A nanobody against a bacterial BolA family protein

The surface this nanobody covers is a face of beta sheet, together with a neighboring helix and the tail of the chain, on a bacterial BolA family transcriptional regulator. It mixes greasy side chains with polar and charged ones.

Target sequence: MQASEIQKKLESALSKSEVIVQDLTGTMDHFQVLAISPDFEGKTMIEQHQMIYAALGDAMKEAIHALSIKSYTPEEWKSGN

Starting nanobody: QVQLQESGGGLVQSGGSLRLSCAASRNISDFVFMGWYRQAPGNQRELVASIFGKDRLRYVDSVKGRFTISRDIAENTVYLQMNSLNPEDTAVYYCKGVLWEGENLASYWGKGTQVTVSS

A model of the two together, with the target as the first chain:
Amino acid sequence: MQASEIQKKLESALSKSEVIVQDLTGTMDHFQVLAISPDFEGKTMIEQHQMIYAALGDAMKEAIHALSIKSYTPEEWKSGN
Amino acid sequence: QVQLQESGGGLVQSGGSLRLSCAASRNISDFVFMGWYRQAPGNQRELVASIFGKDRLRYVDSVKGRFTISRDIAENTVYLQMNSLNPEDTAVYYCKGVLWEGENLASYWGKGTQVTVSS
Repeated sequence: MQASEIQKKLESALSKSEVIVQDLTGTMDHFQVLAISPDFEGKTMIEQHQMIYAALGDAMKEAIHALSIKSYTPEEWKSGN
Repeated sequence: QVQLQESGGGLVQSGGSLRLSCAASRNISDFVFMGWYRQAPGNQRELVASIFGKDRLRYVDSVKGRFTISRDIAENTVYLQMNSLNPEDTAVYYCKGVLWEGENLASYWGKGTQVTVSS
């Protein structure tokens, strides 16, 4: 699966988001995701990660072997980074 | 390990221009975020301009139309072109870079460069 396909799926599911997806190993099945969205406000890290898993759907079962996630609200991103 | 070094600060008259440079010790295309921040005395450090990912540029409203962030991958350098400077732009300007190190994001800061705008 291409990193760009993952980015598009996440951008479609997360409003006003900024998303970067990297293919960690170049094998198109190990990815790192940075996602910043106001949709994460008021949610725990576990809930935020579950939103990302849900947006990826069946790809999580078959095409993606490893996924590393860093999720932020816009305010967390500005103040922490 | 990553090092960032700013240069190009100095004293300039109101209405003048300066170009800040941030030289990186690592390929800047590896950064998921490169940004310029500034801190005036007694204030918190604030984001001024940034590049998110490859080409998503953002500016704080007070600098839109006056400042331009850019990068030159061949020179491993991020720039901040500052035009129409006014005394309120007086601050220490810092470069920040964020990249993946293993499974985590790592942030690196330069030591800063002073910009002073006289009336």

Every structure and outcome here is computed, and no affinity has been measured. Residues are numbered sequentially along each chain, without an antibody scheme. Each candidate is made from, and compared with, the best design so far, called the parent. Mutations are always in the nanobody, whose binding loops are CDR1, CDR2 and CDR3.

What does V98->G + L105->I do in CDR3?

Prediction: The candidate is a far poorer predicted binder and is dropped. In the parent, V98 only grazes the target's W77, while L105 rests against its K70 and Y72. The candidate has no reliable pose to inspect. Isoleucine branches nearer the backbone than leucine and glycine adds flexibility, so either could unsettle the loop.

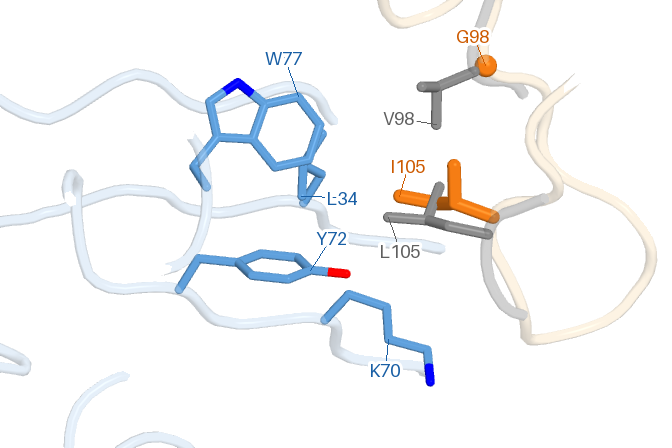
L105->I + V98->G near the target's L34, K70, Y72 and W77, with old side chains gray, new ones orange and target residues blue. In every panel, a dashed line is a polar contact in that particular model; only those that persist from model to model count as bonds in the text.

How does F52->L + G53->I fare in CDR2?

Prediction: It is expected to bind about as well as the parent, which stays. F52 spreads across the target's E18, I20, L34, I36 and W77. Leucine gives up L34 and I36, while I53 presses on I20, which glycine hardly reached. The gain may offset the loss.

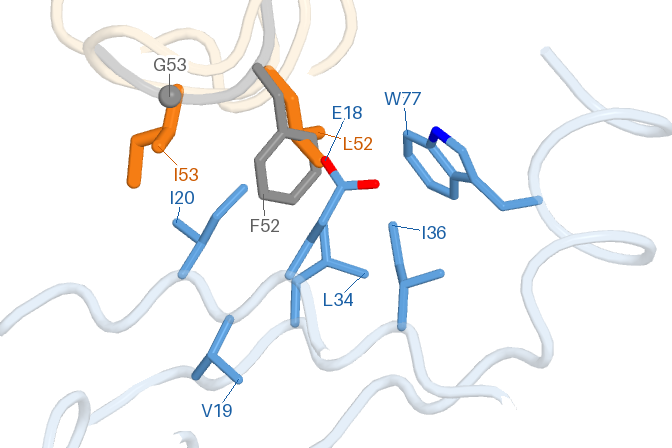
F52->L + G53->I with the target's E18, I20, L34, I36 and W77.

What about V32->R + S107->E?

Prediction: Predicted binding is essentially unchanged, and neither mutation is kept. V32 in CDR1 lies on the target's I20 and L34, and arginine retains only I20. Position 107 trades a hydrogen bond to the target's N81 for one to Y72. The framework's Y37 also gains contacts with target residues W77, S79 and G80, without any net benefit.

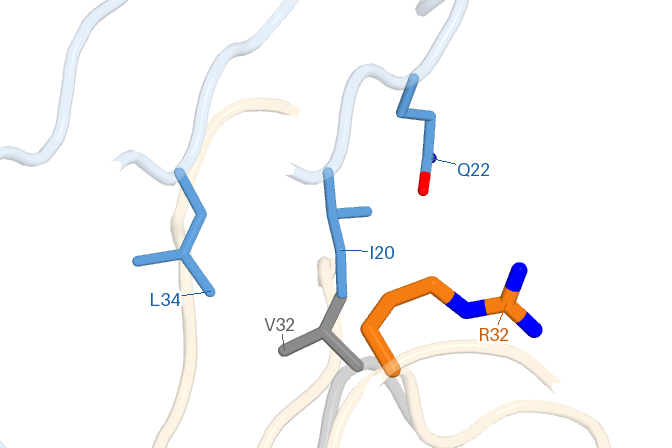
V32->R beside the target's I20, Q22 and L34.

What follows from E103->L + N104->W?

Prediction: The candidate is less likely to bind, by the model, and is set aside. The parent's E103 hydrogen-bonds through its backbone to the target's S68, and N104 bonds to K70. Both bonds disappear, and the new side chains merely brush the surface. This polar edge seems to offer little to large hydrophobic groups.

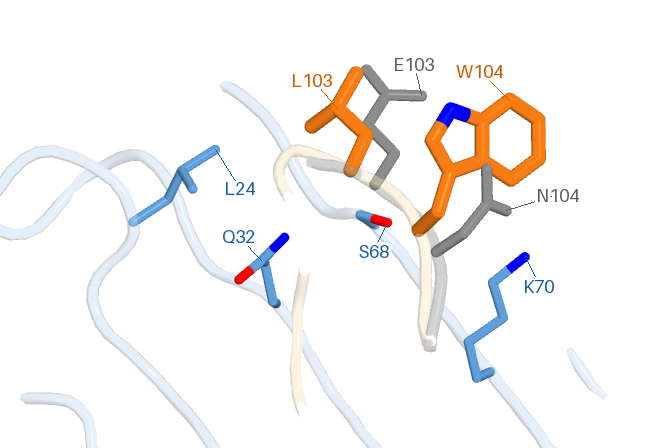
E103->L + N104->W near the target's L24, Q32, S68 and K70.

Where does R56->K + L105->G lead?

Prediction: It is predicted to bind far worse, so the parent remains. R56 in CDR2 forms a salt bridge with the target's E11, and L105 covers K70 and Y72. No dependable complex emerges after the change. Lysine preserves the positive charge whereas glycine removes a side chain entirely, making position 105 the likelier cause.

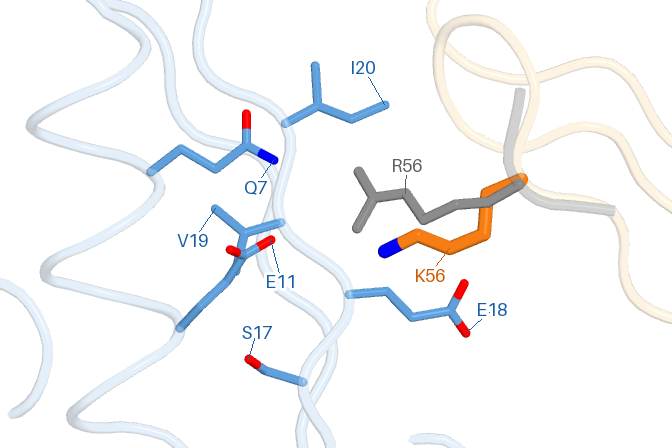
R56->K near the target's Q7, E11 and E18.

How does CDR1 respond to V32->L + F33->P?

Prediction: This is a poorer predicted binder and goes no further. Position 32 still meets the target's I20 and L34, position 33 still meets W77, and the nanobody's L105 now reaches W77 too. The contacts do not explain the decline, though proline restricts the backbone and lacks phenylalanine's broad aromatic face.

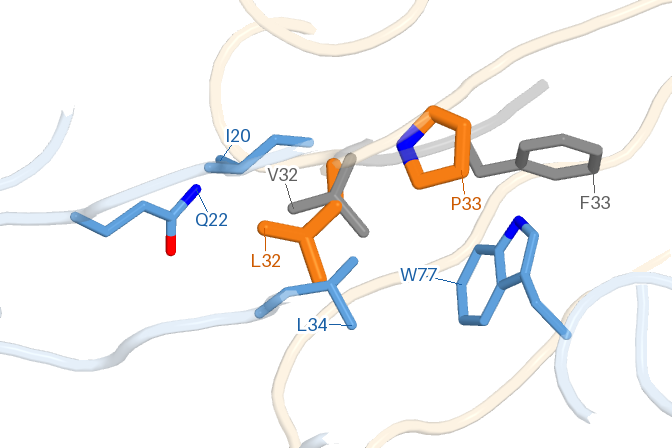
V32->L + F33->P with the target's I20, Q22, L34 and W77.

What is the effect of V98->T + L105->F?

Prediction: The candidate is expected to be a much weaker binder and is discarded. The model cannot place it with confidence, so nothing can be said of what replaces V98's light touch on the target's W77 or L105's fit against K70 and Y72. Threonine is polar but shaped like valine, while phenylalanine may be too bulky for leucine's place.

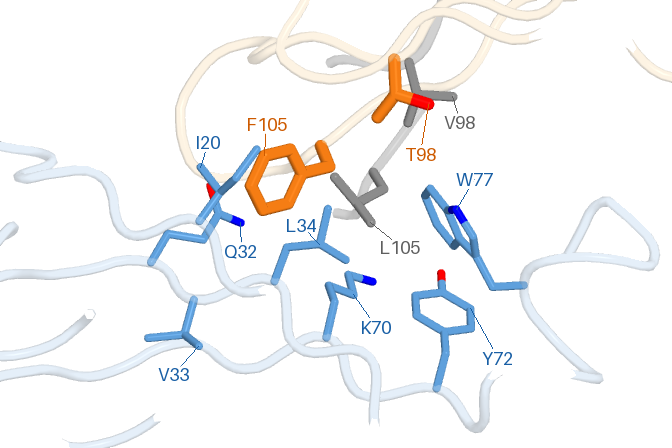
L105->F + V98->T near the target's L34, K70, Y72 and W77.

And G53->S + L105->N?

Prediction: By the model, it is far less likely to bind, and the parent stands. G53 sits at the fringe of the target's I20, with L105 on K70 and Y72, but the candidate's pose is uncertain. Position 53 has already accepted isoleucine in another pairing, so suspicion falls on asparagine, a polar substitute for leucine's hydrocarbon.

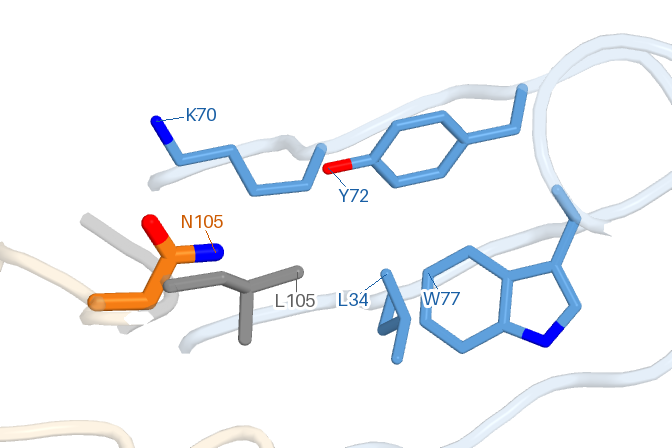
L105->N beside the target's L34, K70, Y72 and W77.

What comes of F52->V + K96->T?

Prediction: It is predicted to bind worse and is not adopted. Of the target patch under F52, valine reaches only I20, leaving E18, L34, I36 and W77. The nanobody's V32 also shifts from L34 to Q22, and T96 loses lysine's faint contact with G80 and N81. Thinner hydrophobic coverage is a plausible cause, although the two mutations cannot be separated.

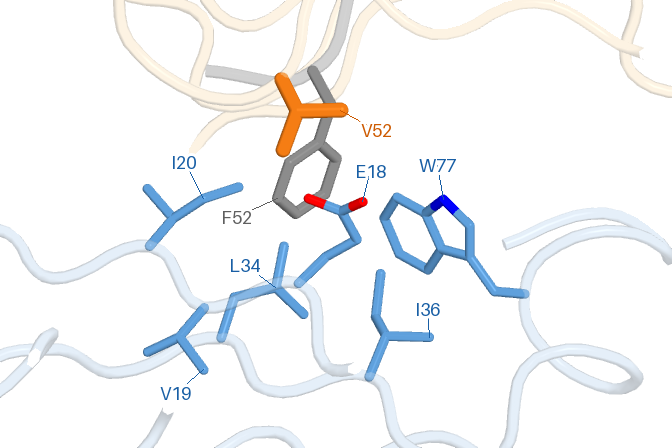
F52->V with the target's E18, I20, L34, I36 and W77.

How does V32->F + R58->L compare?

Prediction: Expected binding is level with the parent, which is retained. Phenylalanine occupies the same target residues as valine, I20 and L34. The salt bridges from R58 to the target's E18 and from R56 to E11 both vanish. Meanwhile the nanobody's Y37 and L47 meet G80 and K78, and its W100 hydrogen-bonds to Q22. The bridges may contribute little, or these gains may compensate.

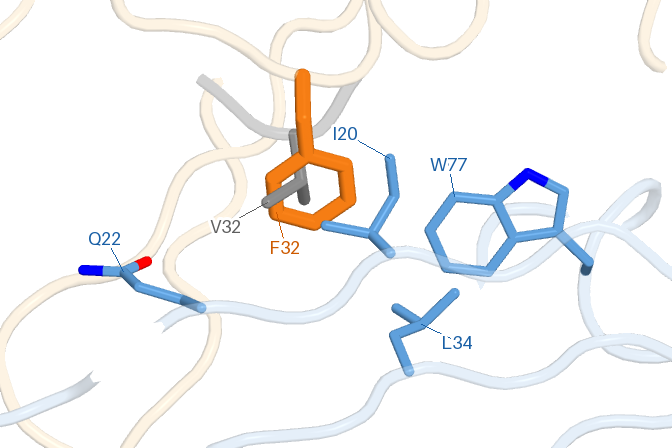
V32->F near the target's I20, Q22, L34 and W77.

What happens with D30->T + R58->N?

Prediction: The candidate is a better predicted binder and becomes the parent. D30 in CDR1 has no lasting contact, whereas T30 hydrogen-bonds through its backbone to the target's Q22. N58 gives up arginine's bridge to E18, and R56 leaves E11. The nanobody's Y37 now leans on N81 and its N104 on K70. A subtly different seating may explain the gain, but neither mutation can claim it alone.

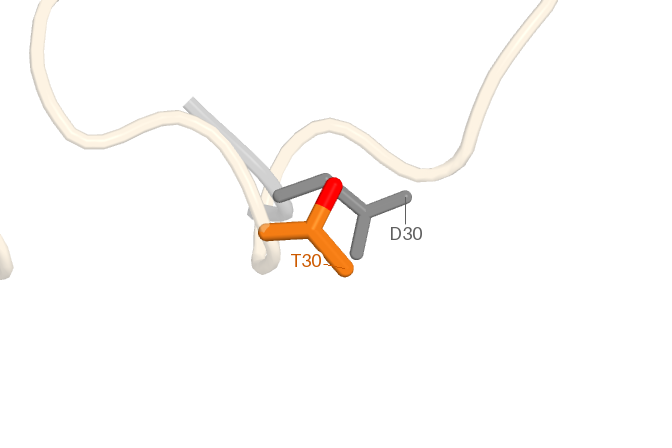
D30->T, with no target residue close enough to be drawn.

What does R56->L + L105->G do to this parent?

Prediction: It is expected to be a far weaker binder and is dropped. In this parent, R56 forms a salt bridge with the target's E18, and L105 nestles among L34, K70 and Y72. The mutations remove both the charge and the packing side chain, and no trustworthy pose results. Glycine at 105 again accompanies a large loss, here with a different partner.

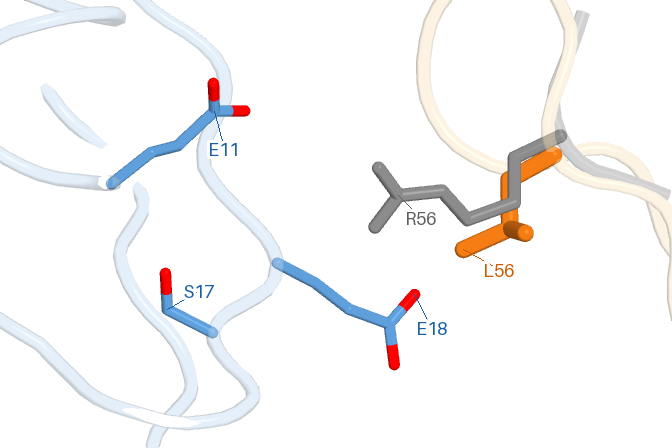
R56->L laid onto the parent's pose, near the target's E11, S17 and E18.

How does K96->F + N104->P turn out?

Prediction: This is a much poorer predicted binder, so the parent is unchanged. K96 now hydrogen-bonds to the target's N81 and the backbone of G80, while N104 both bonds to and lies against K70. Neither new side chain can form hydrogen bonds, and proline may also distort CDR3. With the binding geometry unresolved, these remain inferences.

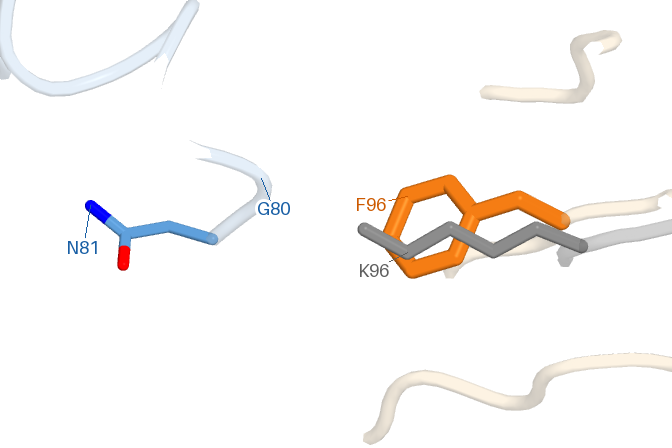
K96->F beside the target's G80 and N81.

What about F52->I + L105->Y?

Prediction: The model makes it far less likely to bind, and it is not kept. In the parent, F52 and L105 flank the target's L34, one extending to I20 and W77, the other to K70 and Y72. The candidate finds no convincing pose. Smaller residues at 52 were less damaging in other pairings, which points toward tyrosine fitting poorly at 105.

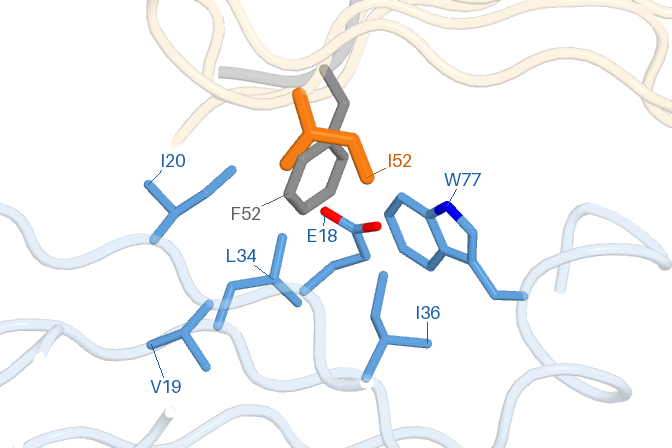
F52->I with the target's E18, I20, L34, I36 and W77.

What results from K54->E + E103->D?

Prediction: The candidate is predicted to bind better and takes over as parent. Position 54 makes no steady contact with either charge. E103 only skims the target's S68 and K70 in the outgoing parent, but the shorter aspartate sits against S68 and hydrogen-bonds to it. The nanobody's W100 adds contacts with L24 and I69, while G102 loses its backbone bond to Q32. A closer CDR3 fit is the visible explanation, though the charge reversal could also contribute.

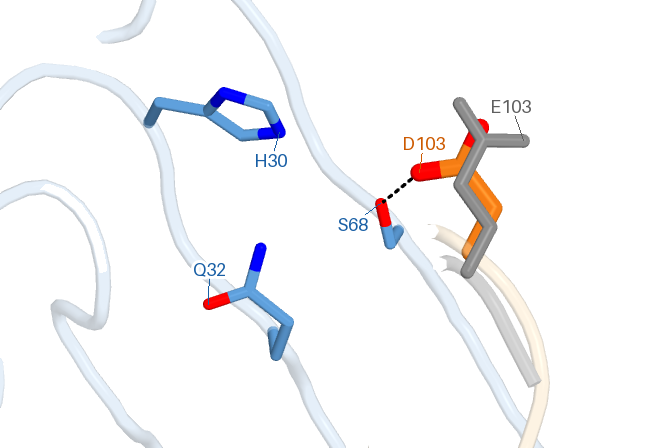
E103->D near the target's H30, Q32 and S68.

How does T30->N + D103->E fare?

Prediction: It is expected to be a weaker binder, and the parent is kept. N30 preserves the backbone bond to the target's Q22, but glutamate loses the hold on S68. The nanobody's G102 regains its bond to Q32 while W100 withdraws from L24. This partial reversal supports aspartate at 103, although an effect of N30 cannot be excluded.

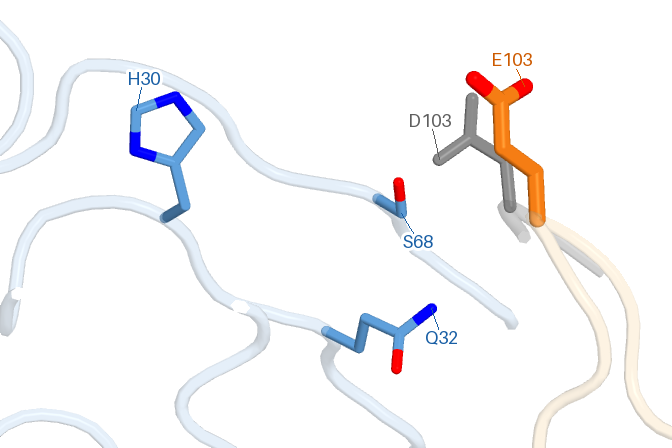
D103->E near the target's H30, Q32 and S68.

The best design overall carries D30->T + K54->E + R58->N + E103->D. It is a far better predicted binder than the starting nanobody, and its interface is modelled with confidence.

Final nanobody: QVQLQESGGGLVQSGGSLRLSCAASRNISTFVFMGWYRQAPGNQRELVASIFGEDRLNYVDSVKGRFTISRDIAENTVYLQMNSLNPEDTAVYYCKGVLWEGDNLASYWGKGTQVTVSS

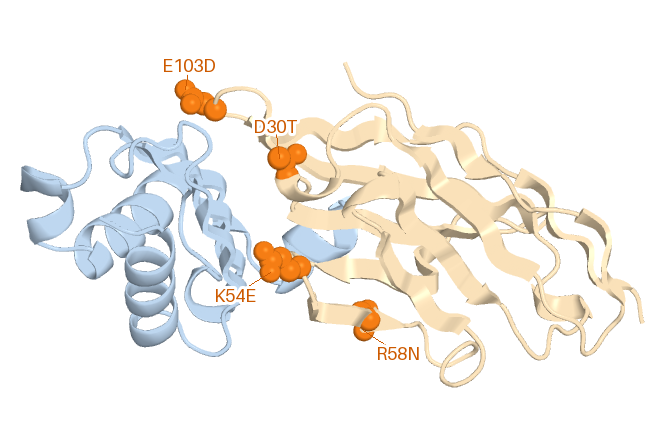
The whole final complex, with the target pale blue, the nanobody pale orange and side chains that differ from the start as orange spheres.

For this target, the predictions favor a hydrophobic center with well-fitted polar contacts around it. The nanobody's F52 spans the target's I20, L34, I36 and W77, supported by a hydrophobic residue at 32 and by F33 on W77. W100 covers the stretch from L24 and Q32 to K70, although it was never varied. Leucine at 105, against L34, K70 and Y72, looks the least replaceable: every candidate that changed it is predicted to bind far worse, though each also carried a second mutation.

At the rim, the predictions favor a short aspartate at 103 for the target's S68, asparagine at 104 for K70, and lysine at 96 for G80 and N81, with Y37 also holding N81. Threonine at 30 accompanies a backbone bond to Q22, while the starting salt bridges to E11 and E18 appear dispensable. The changes to avoid, by the model, are replacing L105, shrinking F52 without compensating packing, putting proline at 33 or 104, and exchanging the hydrogen-bonding residues of CDR3 for hydrophobic ones.